The target is a DUF370 domain-containing protein from Veillonella, and the binder is a small designed protein of 89 residues.

Target sequence: MYLDVGFGYKLAVNEIYALLPINILSVKNLALEKRKQGKMIRATKGRKGRSLLLLKNGMVCVSAYTTDEIVNNIHELNIVNRNGGKLDDE

Starting binder sequence: MEEVKIKLEDPEDEEIIEKLKEELERLFEEILEKVSEEDRAGIKRMRRPMRMIVKILREADKENRKDLLQMLLGWREIIKQLLEEVENQ

The two are predicted to dock like this:
């Protein structure tokens, strides 16, 4: 399953370790640390980041979608897969 | 303190899913009691997405349940790390 995280960026759901709101100090600090290390994907295109997706490979992705929006997108992917895998209505 | 032991090879066991949800809710209550005022709102916003992932997990085909279960386990580890940070400050 590949999740839309904004602006054409897609992540495999099985690579997502955790989904966090960006408005937690520890999460903001994590984002700053990962950015300094070159381990951050920015899926914001200049908009305000609202969520951070922590990836199993140690990278992070900052999305302009809220955590609720990301989870709703996961829900939509799951509905399509459950209905016989009709994912490709591009 | 009793921790739910979950093996990913049993993703369809509803008892395991419910026990993991209960553990996560307990961990959220604990962190919310200890976290600073500044972080409390952000921590509260994690609960609804977690509850929605549990609902999606129960609806998912067996093939997709492992991915969603792994995400819940990742959340559990993150909340445990946040608790350690708060308690060790």
């Amino acid at each position: 399953m590949y999740l839309d995280v904004g602006f054409g960026y897609k992540l495999a759901v099985n690579e997502i370790y955790a989904l966090l709101p960006i408005n937690i100090l520890s999460v903001k600090n994590l984002a700053l640390e990962k950015r300094k290390q070159g381990k951050m994907i920015r899926a914001t295109k200049g908009r305000k980041g609202r969520s951070l997706l922590l990836l199993k490979n140690g990278m992070v992705c900052v999305s302009a979608y809220t955590t609720d929006e990301i989870v709703n997108n996961i829900h939509e992917l799951n509905i399509v897969n459950r209905n016989g895998g009709k994912l490709d209505d591009e | 303190m009793e921790e739910v032991k979950i093996k990913l090879e049993d993703p369809e066991d509803e008892e395991i899913i419910e026990k993991l949800k209960e553990e996560l809710e307990r961990l959220f209550e604990e962190i919310l009691e200890k976290v600073s005022e500044e972080d409390r709102a952000g921590i509260k916003r994690m609960r609804r997405p977690m509850r929605m992932i549990v609902k999606i997990l129960r609806e998912a085909d067996k093939e997709n349940r492992k991915d969603l279960l792994q995400m819940l386990l990742g959340w559990r580890e993150i909340i445990k790390q946040l608790l350690e940070e708060v308690e060790n400050q």

Everything said here about structure or binding comes from computation; none of it was measured.

The first design changed two helix positions of the starting binder, Ile56→Val and Ile78→Glu. Relative to the running best, which was then the starting binder itself, the pair made the predicted interaction with the target weaker. Ile56 had rested against the target's Ile74, His75 and Asn78, and Ile78 had sat among its Tyr17, Leu20 and Leu54. The model could not place the new design reliably, so its contacts cannot be read. A charged glutamate probably suits the largely greasy surroundings of position 78 poorly, but the two swaps were not tested apart.

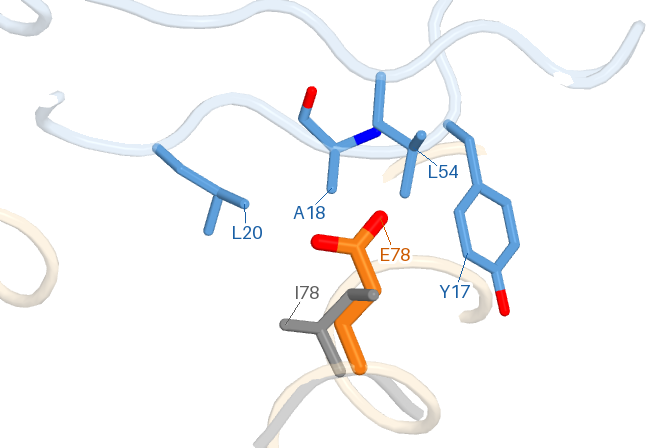
Ile78→Glu, with the old side chain in gray, the new one in orange and the target's Tyr17, Ala18, Leu20 and Leu54 in blue, the variant being laid onto the earlier design's pose. Dashes in these pictures mark polar contacts in a single prediction; the discussion ignores those that don't recur across predictions.

The next design carried a single swap in the third helix, Gly74→Met. With it made, the binder was predicted to bind the target worse. Gly74 had only grazed the target's Tyr17, so little direct contact was at stake. Methionine is far bulkier than glycine, and a likely reason is that this spot had no room for it. The model found no dependable arrangement for the new side chain.

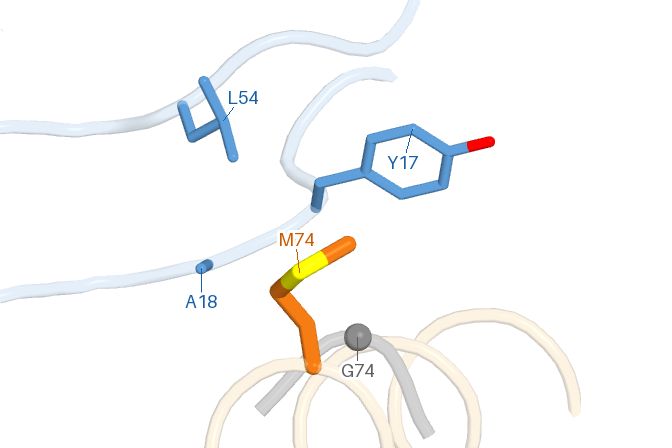
Gly74→Met beside the target's Tyr17, Ala18 and Leu54.

Asp39→Asn and Gly42→Asp came together in the following design, both in the second helix. The pair was expected to weaken binding. Asp39 had touched the target's Ile24 and used its side chain to hydrogen-bond the backbone of Leu25, while Gly42 had made only slight contact with Pro21, Asn23 and Ile24. No reliable pose emerged for either replacement. The new aspartate added bulk and charge where there had been no side chain, but the result cannot be assigned to one swap or the other.

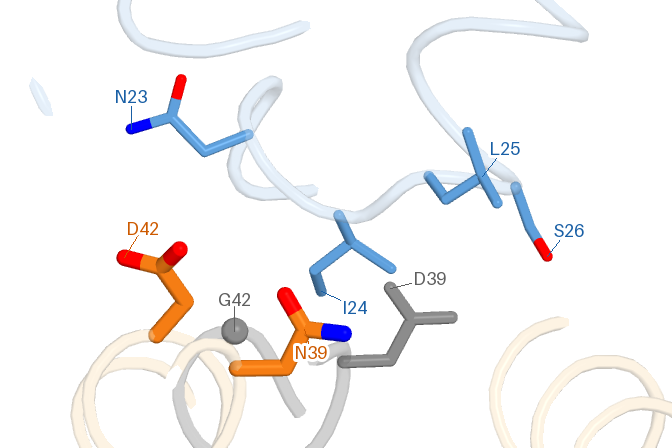
Gly42→Asp and Asp39→Asn near the target's Asn23, Ile24, Leu25 and Ser26.

Another design combined Pro49→Thr with Met52→Tyr, also in the second helix. The model suggested that the two swaps left affinity for the target about where it was. Thr49 kept the proline's contacts with the target's Thr67 and Val71 and added a hydrogen bond to Thr67. Tyr52 still lay against Val71, as the methionine had. Elsewhere, small contacts disappeared: Met46 with Ile24, Ile53 with Ile74 and Ile78 with Leu54. Those losses may have offset the new hydrogen bond. The running best kept Pro49 and Met52.

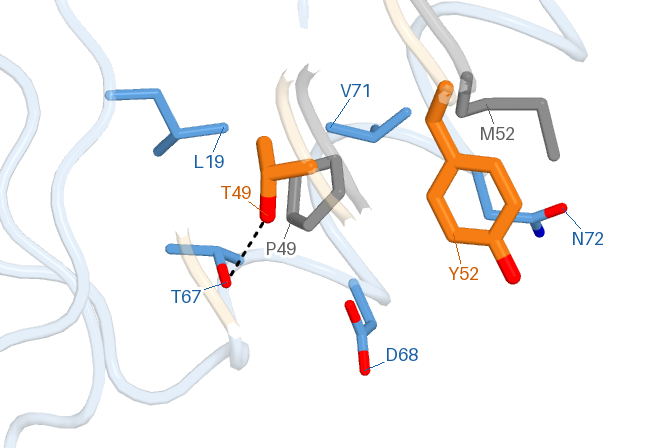
Pro49→Thr and Met52→Tyr with the target's Leu19, Thr67, Asp68, Val71 and Asn72.

A further design returned to position 39 with one swap, Asp39→Gly. Relative to the running best, it made the predicted interaction with the target weaker. Glycine has no side chain, so it could supply neither the aspartate's contact with the target's Ile24 nor its side-chain hydrogen bond to the backbone of Leu25. That loss is a plausible reason for the result, although the model gave no trustworthy pose in which to check it.

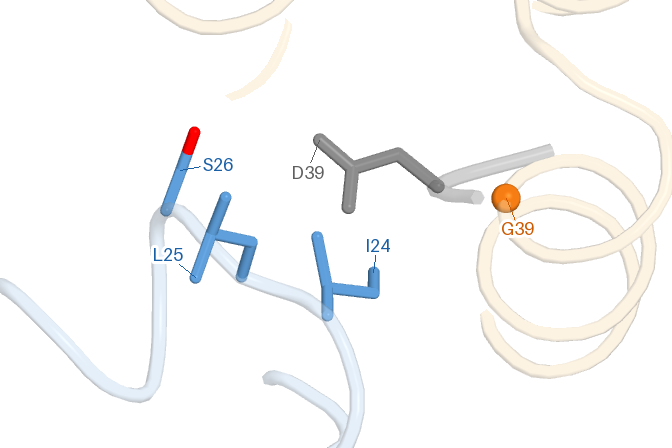
Asp39→Gly near the target's Ile24, Leu25 and Ser26.

Ile56→Thr and Gln70→His were made together next. With both in place, the binder was predicted to bind the target about equally well. Thr56 gave up the isoleucine's contact with the target's Ile74 but stayed against His75 and Asn78, and it gained a hydrogen bond to His75. Gln70, in the third helix, had hydrogen-bonded the target's Lys56; His70 lost that bond and made only passing contact with Lys56 and Tyr17. One polar contact gained and another lost may have roughly balanced. Neither swap was kept.

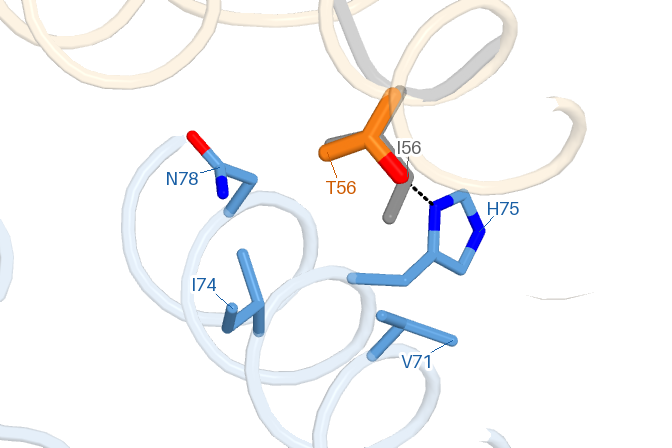
Ile56→Thr with the target's Val71, Ile74, His75 and Asn78.

Near the end of the third helix, one design made the swap Glu85→Pro. It was expected to leave binding much as it was. Glu85 had formed a hydrogen bond with the target's Ser26, and Pro85 held no lasting contact with the target at all. Since losing the bond changed so little, it probably contributed little to the predicted binding. The running best retained its glutamate.

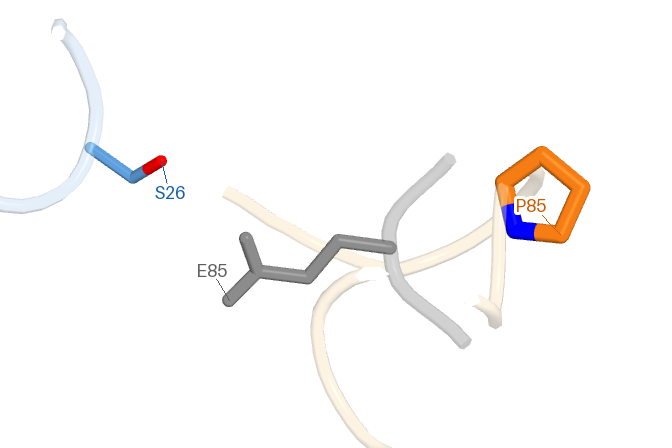
Glu85→Pro near the target's Ser26.

Arg48→Glu and Ile56→Ser, both in the second helix, made up another design. The model suggested that this pair left affinity for the target lower than before. Arg48 had formed a salt bridge with the target's Asp68. Glutamate reverses the charge, so two negative groups would probably repel each other there. Ser56 was also smaller and more polar than the isoleucine that had rested on Ile74, His75 and Asn78. The design had no reliable pose, and the share owed to each swap remains unknown.

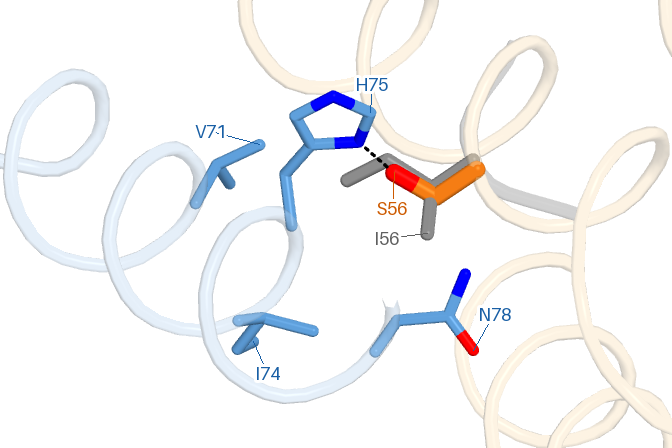
Ile56→Ser with the target's Val71, Ile74, His75 and Asn78.

One design joined Asp39→Arg in the second helix to Asp61→Tyr in the loop that follows it. Relative to the running best, the pair made the predicted interaction with the target much weaker. At position 39, a positive charge replaced the negative one that had accompanied contact with Ile24 and the bond to Leu25's backbone. Asp61 had only brushed the target's Asn78, Asn81 and Arg82. The charge reversal at 39 may have been costly, but no confident placement was available and the swaps were not separated.

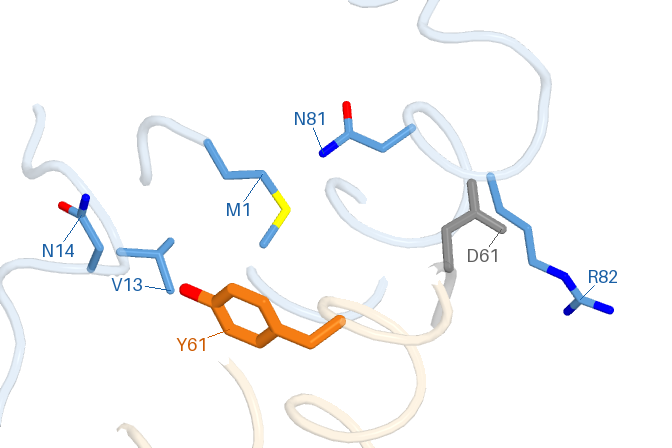
Asp61→Tyr near the target's Met1, Val13, Asn14, Asn81 and Arg82, with the variant laid onto the earlier design's pose.

The same loop position changed again in a design pairing Arg45→Gln with Asp61→Leu. With these swaps, the binder was predicted to bind the target far better. Arg45, in the second helix, had made only light contact with the target's Pro21, Asn23 and Thr67; Gln45 settled against Pro21. Leu61 gained firmer contact with Asn81 and Arg82 than the aspartate had. These modest gains do not fully account for so large a predicted change, nor do they show which swap mattered more. Both were carried forward, so the running best now had Gln45 and Leu61.

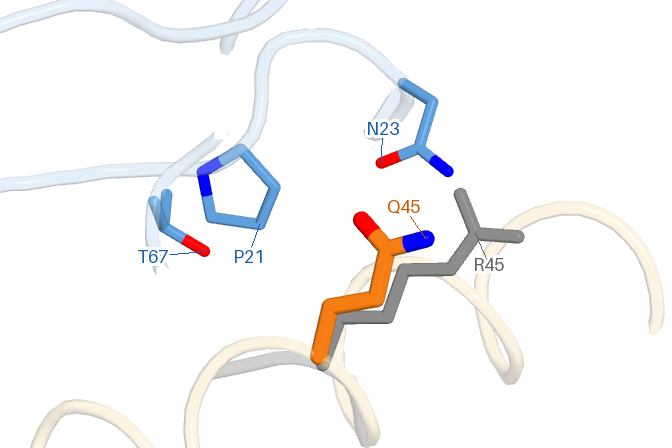
Arg45→Gln with the target's Pro21, Asn23 and Thr67.

Leu68→Asp, in the third helix, was tried on that new background. It was expected to weaken binding. Leu68 had barely reached the target's Ile74, and Asp68 of the binder made no lasting contact. Around it, the binder's Glu63 gained a salt bridge with the target's Arg82, while Leu61 lost its hold on Arg82 and Asp67 its contact with Asn14. Such a mixed exchange does not clearly explain the result.

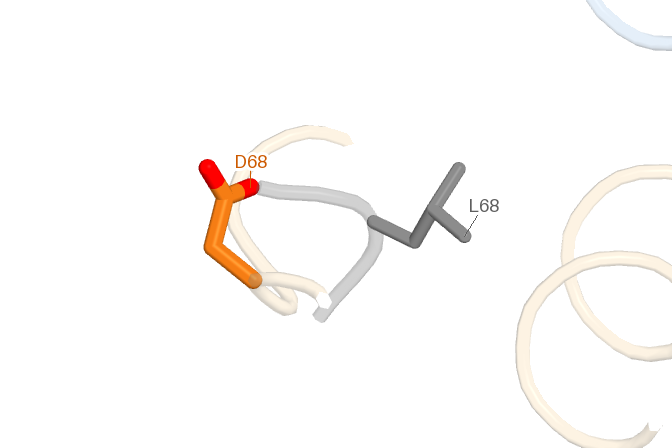
Leu68→Asp, with the old binder laid onto the new pose and no target residue close enough to be drawn.

Asp39→Ser was then combined with Ala60→Leu in the loop. The model suggested that the pair left affinity for the target far lower than before. Serine is shorter than aspartate and uncharged, so it was probably a poor substitute beside Ile24 and the backbone of Leu25. Ala60 had only skimmed the target's Asn78. With no dependable pose for either new residue, the damage cannot be divided between them.

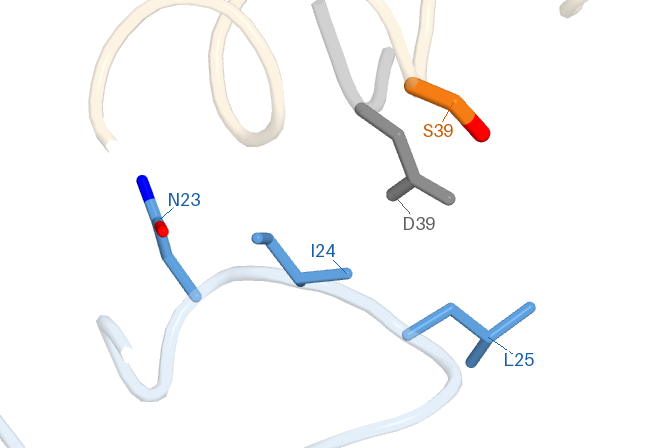
Asp39→Ser near the target's Asn23, Ile24 and Leu25.

Asp39→Asn was next made alone. Relative to the running best, it made the predicted interaction with the target weaker. Asn39 kept the side-chain hydrogen bond to the backbone of the target's Leu25 but lost the aspartate's contact with Ile24. Leu61 also lost its contact with Arg82. Asparagine is close to aspartate in size but lacks its charge, so the negative charge itself may matter here, though the contacts do not show how.

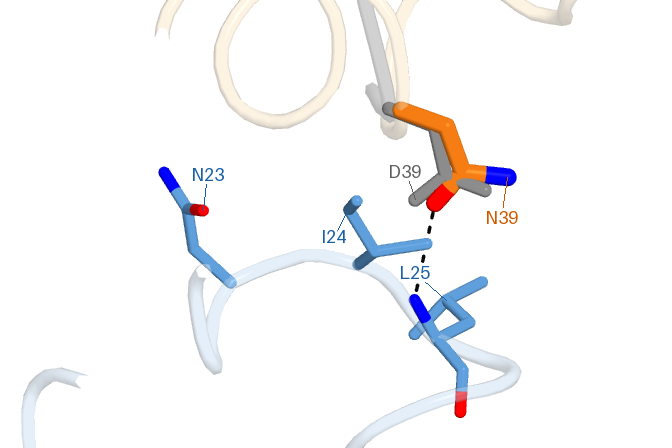
Asp39→Asn near the target's Asn23, Ile24 and Leu25.

Another single swap in the second helix was Met46→Trp. With it, the binder was predicted to bind the target far worse. Met46 had been nestled against the target's Leu20 and Pro21. Tryptophan is also greasy, but it is larger and more rigid, and it probably did not fit the space that methionine had filled. The model offered no reliable pose for it.

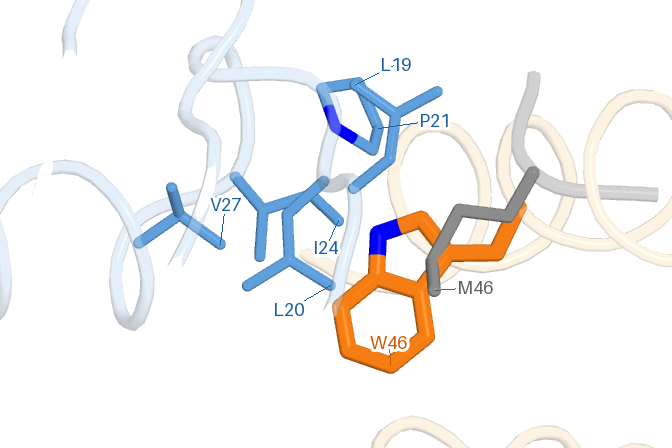
Met46→Trp with the target's Leu19, Leu20, Pro21, Ile24 and Val27.

Glu59→Trp, at the far end of the same helix, came next. It was expected to weaken binding. Trp59 spread over the target's His75, Asn78, Ile79 and Arg82, touching more of the surface than the glutamate had, and the backbone hydrogen bond from position 59 to Arg82 survived. What vanished was the side-chain hydrogen bond to His75, along with the negative charge. That loss may have outweighed the added contact.

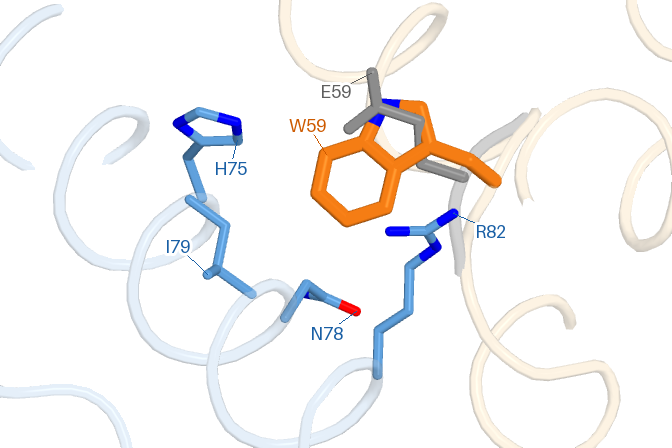
Glu59→Trp with the target's His75, Asn78, Ile79 and Arg82.

One design altered a residue introduced earlier, through the swap Gln45→Asn. The model suggested that it left affinity for the target lower than before. Gln45 had rested on the target's Pro21. Asn45 lost that contact, while its backbone formed a hydrogen bond to Thr67. Asparagine has the same kind of polar group on a shorter side chain, so reduced reach is a likely reason.

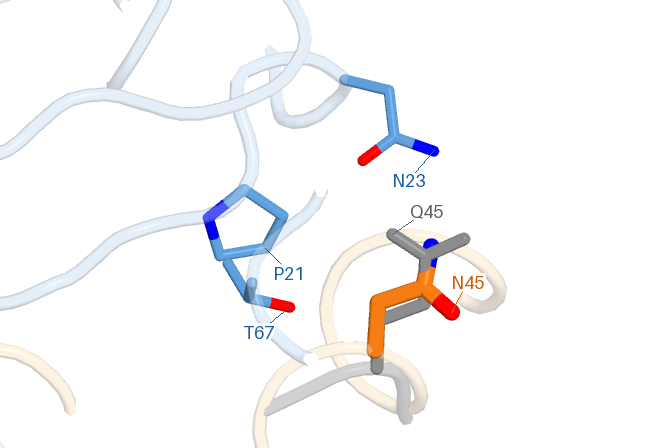
Gln45→Asn with the target's Pro21, Asn23 and Thr67.

In the third helix, a single swap turned Trp75→Gln. Relative to the running best, it made the predicted interaction with the target stronger. Gln75 preserved the tryptophan's side-chain hydrogen bond to the backbone of Leu19 and its contact with that residue, and added contact with Ala18. Elsewhere, Glu63 gained a salt bridge with the target's Arg82 and Arg65 a hydrogen bond to Asn78, while a few greasy contacts were lost. The smaller, polar glutamine probably suited this spot better than the bulky tryptophan. Gln75 joined Gln45 and Leu61 in the running best.

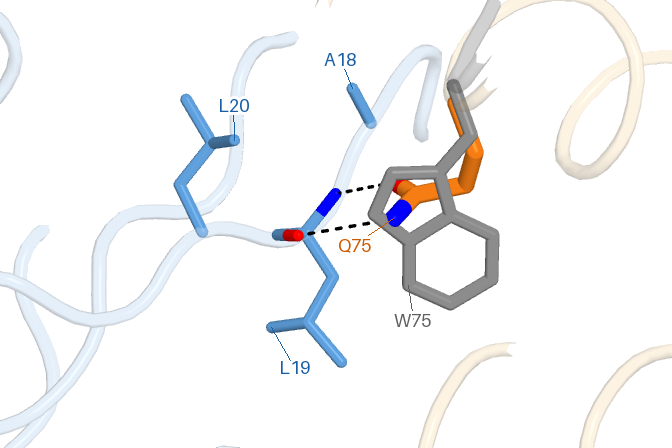
Trp75→Gln with the target's Ala18, Leu19 and Leu20.

Pro49→Val and Met52→Arg were made together on this background. With both, the binder was predicted to bind the target better. Val49 kept contact with the target's Thr67 and Val71 but lost the proline's contact with Asp68. Arg52 remained against Val71, formed a salt bridge and a backbone-directed hydrogen bond with Asp68, and hydrogen-bonded Asn72. Opposite charges on Arg52 and Asp68 offer a probable reason, although the valine was never tested alone. Both swaps were carried forward.

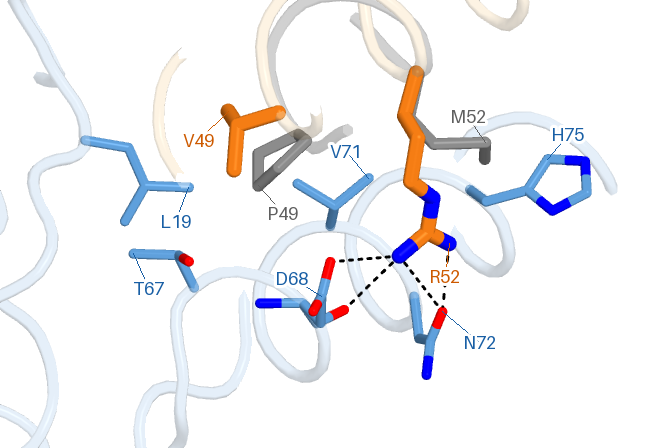
Pro49→Val and Met52→Arg with the target's Leu19, Thr67, Asp68, Val71, Asn72 and His75.

Asp67→Met and Met71→Ile, both in the third helix, formed another design. The pair was expected to leave binding about as it was. Met67 still touched the target's Asn14 and added contact with Met1 and Val13. Ile71 stayed against Ile16 but no longer reached Ile74. The gain at one position may have been offset by the loss at the other. Asp67 and Met71 stayed in the running best.

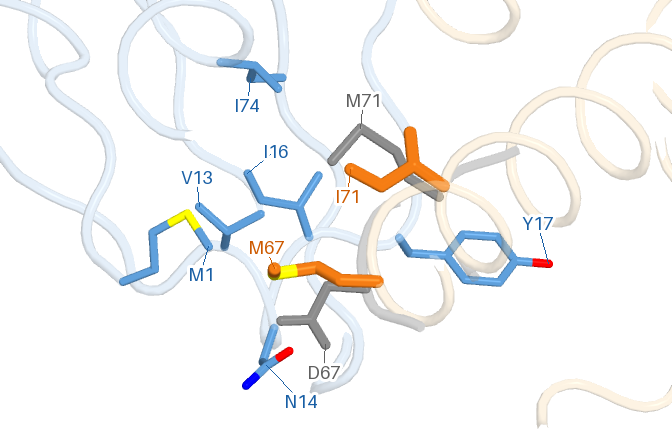
Met71→Ile and Asp67→Met with the target's Met1, Val13, Asn14, Ile16, Tyr17 and Ile74.

No later design displaced the one carrying Arg45→Gln, Pro49→Val, Met52→Arg, Asp61→Leu and Trp75→Gln. This overall best was predicted to bind far better than the starting binder, and its interface was modelled with confidence.

Final binder sequence: MEEVKIKLEDPEDEEIIEKLKEELERLFEEILEKVSEEDRAGIKQMRRVMRRIVKILREALKENRKDLLQMLLGQREIIKQLLEEVENQ

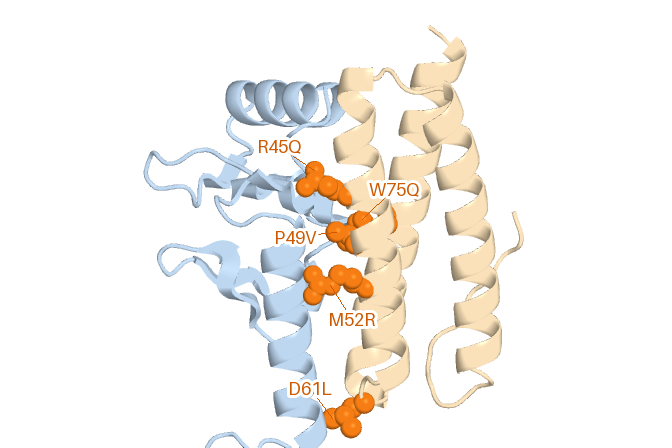
The whole final complex, with the target in pale blue, the binder in pale orange and the side chains that differ from the start as orange spheres.

Taken together, the predictions favor a binder whose second helix presents a patterned mix of charge and grease. Position 39 should keep its aspartate, next to the target's Ile24 and the backbone of Leu25: glycine and asparagine each weakened predicted binding alone, and arginine and serine did so in pairs. At position 46, a flexible, greasy methionine is favored against Leu20 and Pro21, and tryptophan is best avoided. Gln45 was favored over the shorter asparagine beside Pro21.

The target's Asp68 calls for positive charge. Arg48 and Arg52 both meet it in the final model, and glutamate at 48 appeared in a weaker pair. Arg52's benefit cannot be fully separated from that of Val49. Glu59 is worth keeping near His75 and Arg82, since a broad aromatic there added contact yet lowered predicted affinity.

On the third helix, position 75 favors glutamine, which bonds to Leu19's backbone without tryptophan's bulk. Position 74 favors glycine, and position 68 leucine, for reasons the contacts leave unclear. Position 78 probably needs a greasy side chain near Tyr17 and Leu20, though its glutamate was tested only with a second swap.

Some positions seem more forgiving. Glu85 could lose its hydrogen bond to Ser26 with little predicted effect, and position 56 accepted threonine when paired with His70, whereas valine and serine appeared there only in weaker pairs. Leucine at 61 came with a large predicted gain, but Gln45 arrived alongside it, so its own worth remains open. The broader lesson is that more contact did not always mean better predicted binding: charge, size and fit had to suit each part of the surface.